# Side-chain swaps in a minibinder for peptide deformylase

The starting design is a 94-residue minibinder modelled against bacterial peptide deformylase.

Target sequence: MAVMEIRKAGDKILKELAVPVDKIDRKIRNLLNDMAETMYAADGVGLAAPQVGVSRRLVVIDVGDGLIELINPVIVAKEGCESGTEGCLSVPGMCGEVERYATVTVEAINRSGKKIQINGSGLLARALQHEIDHLDGILFIELAKTMRKG

Starting design: MRKISLEEFLRQIVQEVERESPGRPSRSTIERYLREARRIYGEVAPGGPEEIDESAIRAILRELRRRIRKASASDREMYRIMIRVLYRYVPLRV

A model of the two together, with the target as the first chain:
């Protein structure tokens, strides 16, 4: 397992539409391992593959409930709204207030190729929406109502 | 920049336990959570300030996230609650 370089705002890869994963092989599983290690080393609660220079639809999240690995995640339901403060490993030193759906349901595939469904609220809902935005080339700074150093 | 005191940390833990298990949190469970919270807070701010800032809060979060990976089922729940409380005071890094 290796800690990867986290790409910062201004890097073109962060603005690209990430490519779906067709085949879950050893390279994909190793990348998920490296992404998780990178996330933990940076004290992050989420990381998307574009943030480590790989334009694939992969996300890892751990908001305190254990590691969640998502391949080709898609939001299939969303409800309510909740404003809260977000930061991003790719935009160091900045945070902002972002309005998100209060709850989301995400469908994805796990590392074993099995379909999974995640029902997120609170911290998890925010992290899911933030990371999936990265897969679509969207940074939180584009959505934030207010920004500050932090 | 938000700060948190030990007293506020403990109060928030009690409130979060009640939210997750409405109507009936075990008294001994709450006492165990509060005891461990005091211990962890004290490791970061031994004899220190009445409140801790983002840097200290993130140090506690780092330790909690390390502990939860090795924890028993009951200790995992305790650490999860503490983590949720503390993320009210510092932005998520996503």
């Amino acid at each position: 397992m290796a800690v990867m370089e986290i790409r910062k705002a201004g890097d073109k890869i962060l603005k690209e539409l990430a490519v779906p994963v067709d085949k879950i092989d050893r390279k994909i599983r190793n990348l998920l391992n490296d992404m998780a290690e990178t996330m933990y080393a940076a004290d992050g609660v989420g990381l998307a593959a574009p943030q480590v220079g790989v334009s694939r639809r992969l996300v890892v999240i751990d908001v305190g409930d254990g590691l969640i690995e998502l391949i080709n995640p898609v939001i299939v339901a969303k409800e309510g709204c909740e404003s809260g403060t977000e930061g991003c490993l790719s935009v160091p030193g900045m945070c902002g207030e972002v309005e998100r759906y209060a709850t989301v349901t995400v469908e994805a595939i796990n590392r074993s190729g099995k379909k999974i469904q995640i029902n997120g609220s609170g911290l998890l809902a925010r992290a899911l929406q933030h990371e999936i935005d990265h897969l679509d080339g969207i940074l939180f700074i584009e959505l934030a109502k207010t920004m500050r150093k932090g | 920049m938000r700060k948190i005191s030990l007293e506020e940390f403990l109060r928030q833990i009690v409130q979060e336990v009640e939210r997750e298990s409405p109507g009936r949190p075990s008294r001994s469970t709450i006492e165990r959570y509060l005891r461990e919270a005091r211990r962890i807070y004290g490791e970061v701010a031994p004899g220190g300030p009445e409140e801790i800032d983002e840097s200290a809060i993130r140090a506690i979060l780092r330790e909690l996230r390390r502990r939860i990976r090795k924890a028993s089922a009951s200790d995992r729940e305790m650490y999860r609650i503490m983590i949720r409380v503390l993320y009210r005071y510092v932005p998520l890094r996503v």

The binder's third and fourth helices lie along target loops containing Asp43, Val45, Asp62 and Asp65. Its tail, Pro91 to Val94, forms backbone hydrogen bonds with the target's Val45, Gly87 and Leu89.

All structures are computed, and every outcome comes from comparing predicted interfaces, not from measurement. The running best begins as the starting design.

## R65K

Is the R65K design worse at binding than the running best?

Result: Yes, it is predicted to be worse. Arg65, on the binder's third helix, hydrogen-bonds to the backbone of the target's Gly44 and Asp62. Lysine keeps the charge but only grazes the target, suggesting that arginine's reach and branched hydrogen-bonding tip matter.

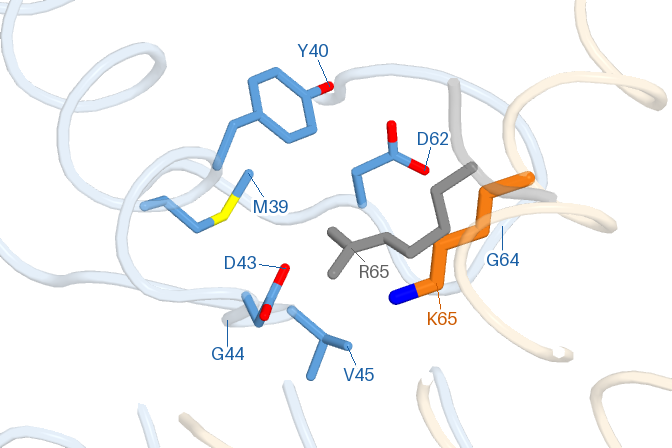
R65K near the target's Gly44 and Asp62, with the old side chain gray, the new one orange and target residues blue. Dashes in these pictures mark polar contacts in a single prediction; some don't hold up in repeat predictions, and the text doesn't count them.

## R65H

Judge the R65H design: does binding to the target drop?

Result: Yes, predicted binding drops sharply. Histidine only brushes the target's Val45 and Asp62 to Gly64. Its ring is probably too short to replace arginine's backbone hydrogen bonds.

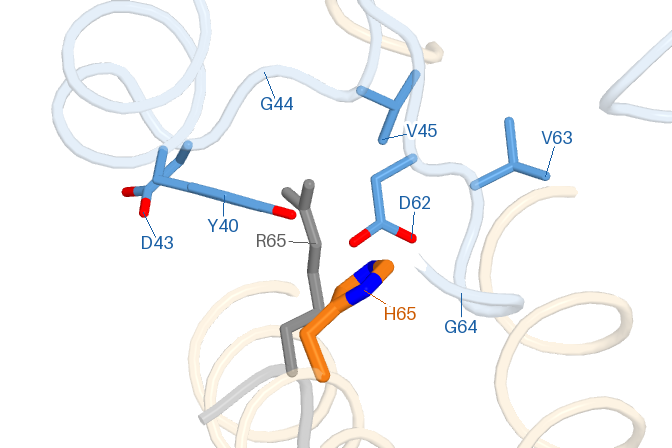
R65H with the target's Gly44, Val45 and Asp62 to Gly64.

## R65L

Would you expect R65L to destabilise the complex?

Result: Yes, the modelled complex is greatly destabilised. Leucine's side chain cannot hydrogen-bond and makes only glancing contact with the target's Val45. Packing gained elsewhere, including binder Ile68 against target Gly64, apparently cannot compensate.

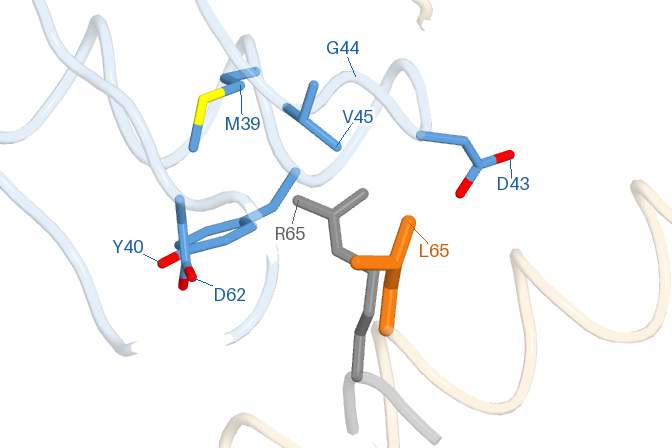
R65L beside the target's Gly44, Val45 and Asp62.

## R69E

Could R69E weaken the interaction with the target?

Result: Yes, the prediction is weaker. Arg69, a turn further along the third helix, hydrogen-bonds to the target's Tyr40. The shorter, negative glutamate finds no lasting contact, so losing that link is a likely cause.

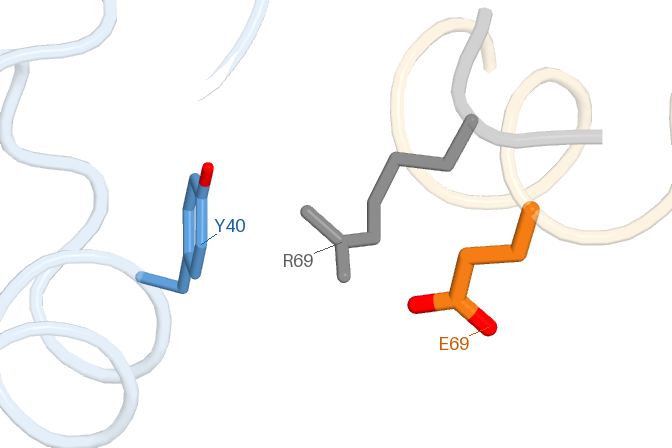
R69E and the target's Tyr40.

## L92K

What does L92K do to target engagement?

Result: Predicted engagement is far weaker. In the binder's tail, Leu92 nestles against the target's Val45, Leu123 and Arg126 while its backbone bonds to Gly87. With lysine, the binder cannot be placed reliably. A positive charge probably suits neither the greasy surface nor the neighbouring arginine.

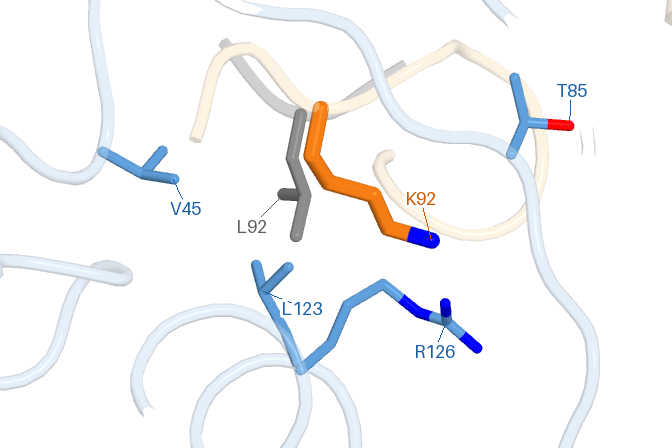
L92K among the target's Val45, Leu123 and Arg126.

## R80K

Is the R80K design worse at binding than the running best?

Result: No, they are predicted to be comparable. Arg80, on the binder's fourth helix, forms a salt bridge with the target's Asp65. Lysine still rests against Asp65 without the bridge, which therefore seems dispensable. The starting design remains the running best.

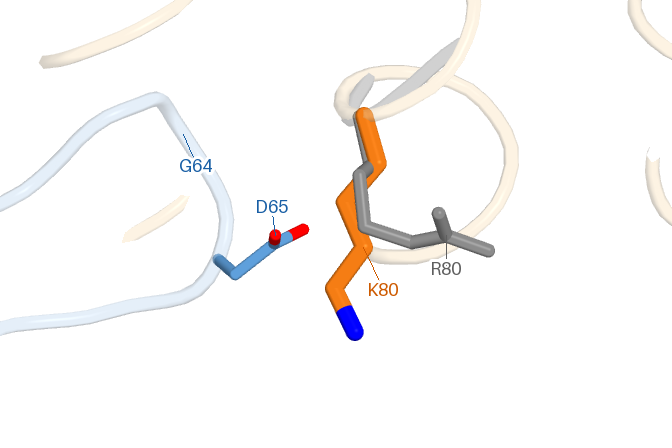
R80K next to the target's Gly64 and Asp65.

## R65D

Judge the R65D design: does binding drop?

Result: Yes, predicted binding falls steeply, and no dependable binding arrangement emerges. Aspartate cannot donate Arg65's hydrogen bonds, and it may also be repelled by the target's Asp43 and Asp62.

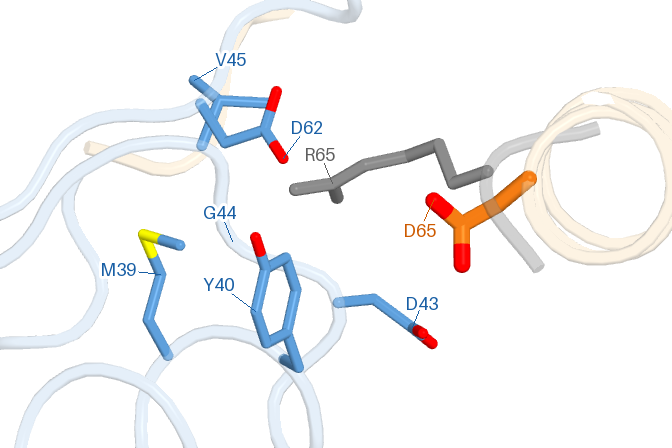
R65D near the target's Asp43, Gly44 and Asp62.

## Y87D

Would you expect Y87D to destabilise the complex?

Result: Yes, the predicted destabilisation is large. Tyr87, on the binder's fourth helix, covers the target's Val45 and Leu123. With aspartate, the binder's position becomes uncertain, plausibly because a small charged group is a poor partner for this hydrophobic patch.

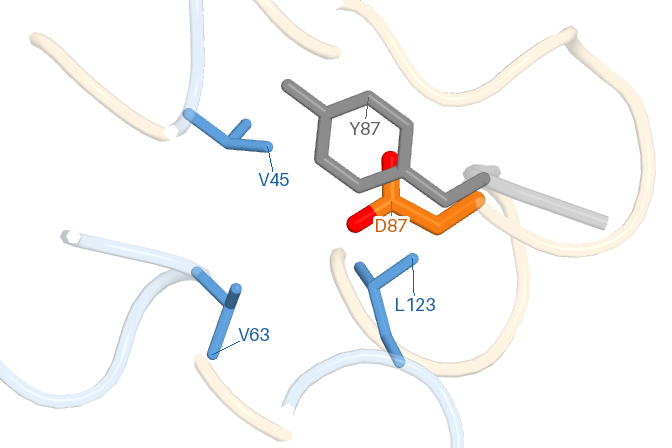
Y87D facing the target's Val45, Val63 and Leu123.

## P91K and L92Y

Could P91K with L92Y weaken the interaction?

Result: Yes, it is predicted to be much weaker, with no trustworthy placement of the binder. In the running best, Pro91 touches the target's Thr85 and Cys95, and Leu92 sits against Val45 and Leu123. Lysine may loosen the tail and tyrosine may crowd its site, but their effects cannot be separated.

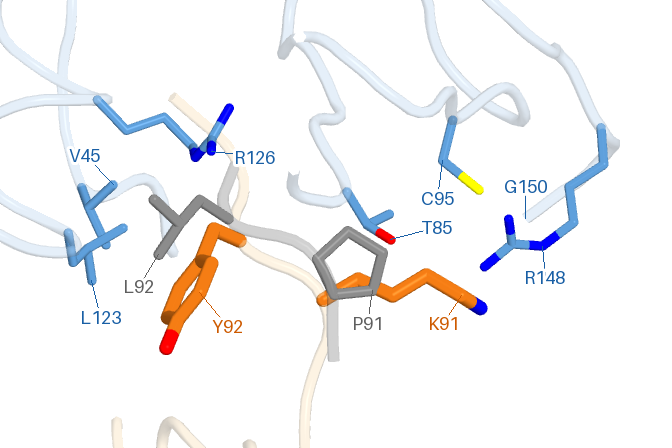
P91K and L92Y with the target's Val45, Thr85, Cys95, Leu123 and Arg126.

## V94L

What does V94L do to target engagement?

Result: Predicted engagement is stronger, and this design becomes the running best. Val94, the binder's last residue, lies against the target's Ala127, His130 and Glu131. Leucine keeps the backbone bonds to Gly87 and Leu89, trades the Glu131 contact for Val45, and adds a backbone hydrogen bond to Gln51. The longer side chain probably fills the pocket better. Binder Arg69 also settles against target Tyr40.

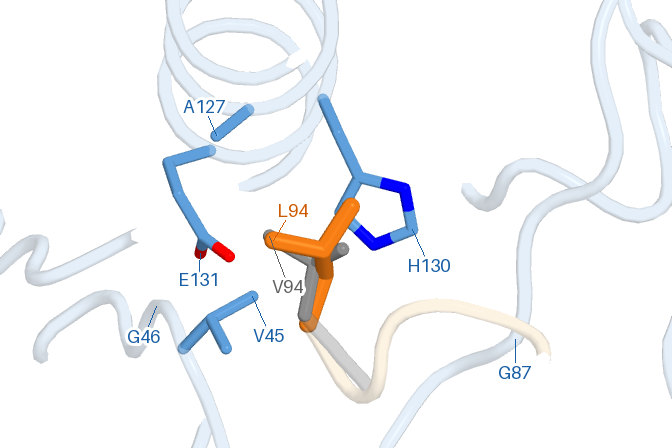
V94L among the target's Val45, Ala127, His130 and Glu131.

## R69A

Is the R69A design worse at binding than the running best?

Result: Yes, it is computed to be worse. Alanine loses Arg69's hydrogen bond and packing with the target's Tyr40, and binder Arg65 lets go of the backbone of target Asp62. Since both alanine and glutamate do worse, the missing arginine seems the common cause.

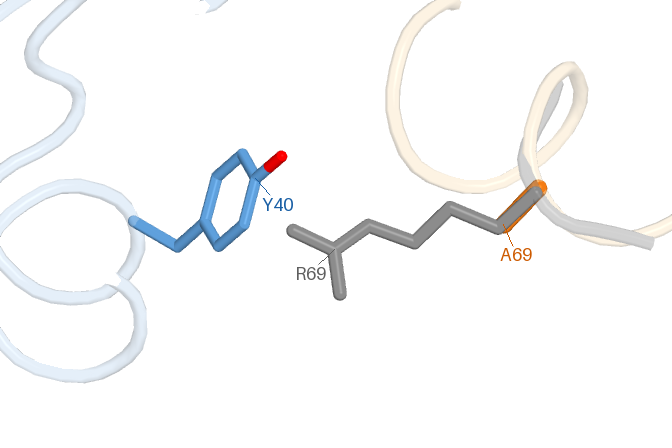
R69A and the target's Tyr40.

## R2Q and R62H

Judge the design with R2Q and R62H: does binding drop?

Result: No, predicted binding holds about steady. Binder position 2 makes no stable target contact as either residue. On the third helix, His62 replaces Arg62's salt bridge to the target's Asp43 with a hydrogen bond, which may be enough. Neither swap is kept.

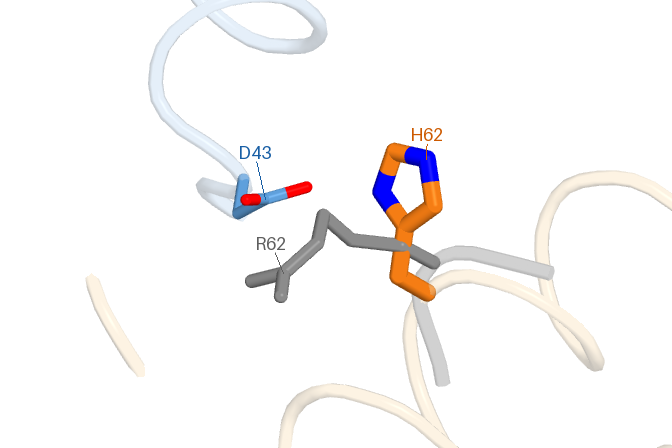
R62H beside the target's Asp43.

## I68E and Y87M

Would you expect I68E with Y87M to destabilise the complex?

Result: No, the complex is predicted to be stabilised, and both swaps join the running best. On the third helix, Ile68 only skims the target's Gly64, whereas Glu68 sits near the like-charged Asp62. Met87 keeps tyrosine's contact with target Val45 but not Leu123.

Binder Arg65 gains a salt bridge to target Asp62 but loses its bond to Gly44. Binder Arg80 loses its bridge to target Asp65, which binder Glu20 now approaches. These mixed changes do not clearly explain the gain, and neither swap can be credited alone.

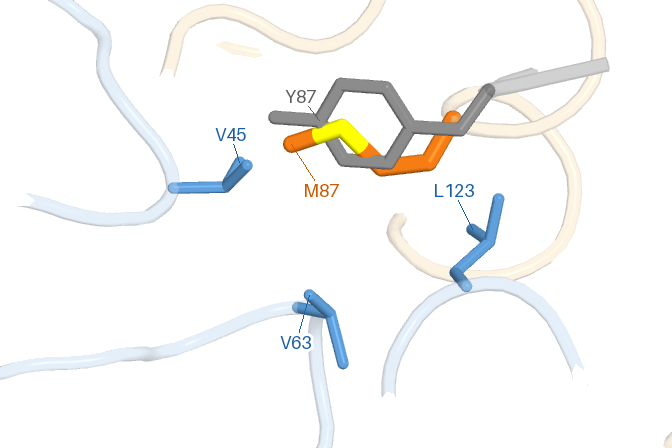
Y87M with the target's Val45, Val63 and Leu123.

## L94V

Could L94V weaken the interaction?

Result: Yes, returning to valine weakens the predicted interaction, so leucine stays. Valine touches the same target residues but loses the backbone hydrogen bonds that Leu94 makes here to Gln51 and His130. Leucine may seat the end of the chain better for those bonds.

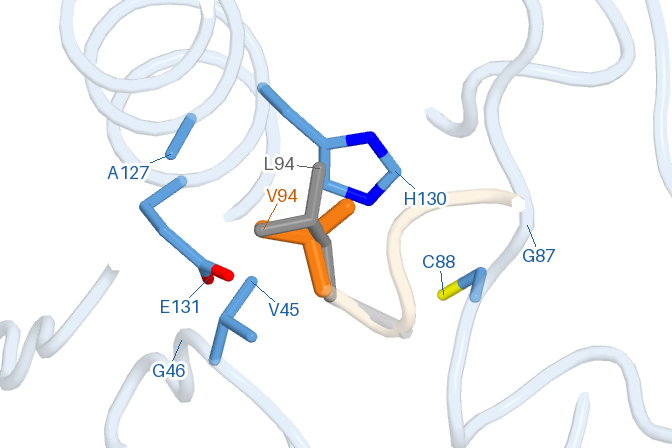
L94V among the target's Val45, Ala127, His130 and Glu131.

## M87L

What does M87L do to target engagement?

Result: Predicted engagement is stronger, and the swap is kept. Met87 rests against only the target's Val45, while leucine also contacts Val63 and Leu123. Its branched shape probably fits this hydrophobic patch more snugly. Binder Ile83 also meets target Gly64, and binder Glu20 no longer sits close to target Asp65.

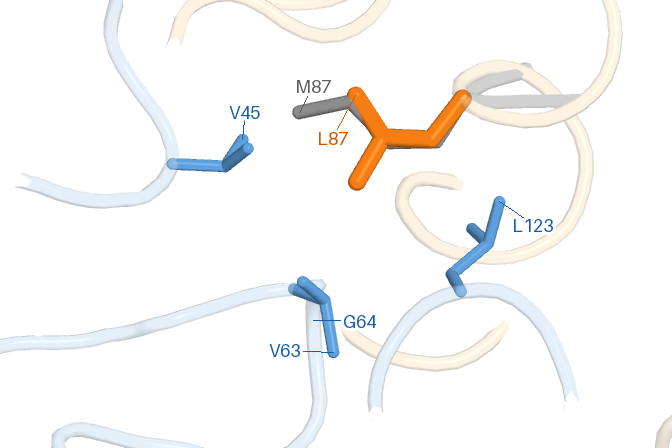
M87L against the target's Val45, Val63 and Leu123.

## What this target wants

The best design carries I68E, Y87L and V94L. It is predicted to bind far better than the start, with a confidently modelled interface.

Final design: MRKISLEEFLRQIVQEVERESPGRPSRSTIERYLREARRIYGEVAPGGPEEIDESAIRAILRELRRRERKASASDREMYRIMIRVLLRYVPLRL

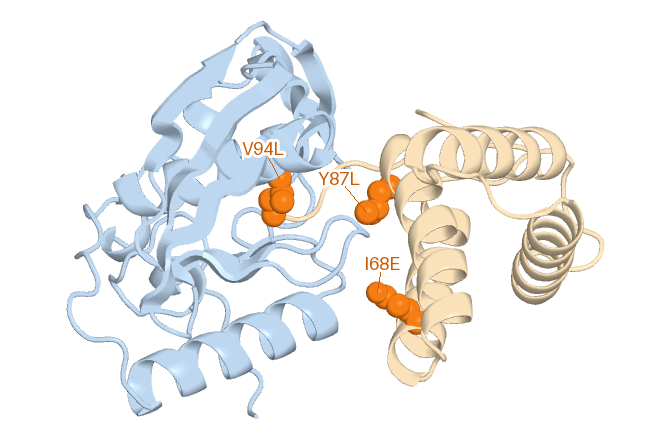
The final complex, with the target pale blue, the binder pale orange and the side chains that differ from the start as orange spheres.

The predictions favor leucines at binder positions 87, 92 and 94, gathered around the target's Val45, with the tail's backbone bonded to Val45, Gly87 and Leu89. They also favor arginine at binder position 65, reaching target Asp62, and at 69, although its contact with target Tyr40 is absent from the final model.

Binder positions 62 and 80 look more forgiving, accepting histidine and lysine respectively. Glu68 is retained, but its own contribution is unknown.

The predictions argue against lysine, histidine, leucine or aspartate at 65, alanine or glutamate at 69, aspartate at 87, lysine at 92, the P91K and L92Y pair, and shortening Leu94 to valine.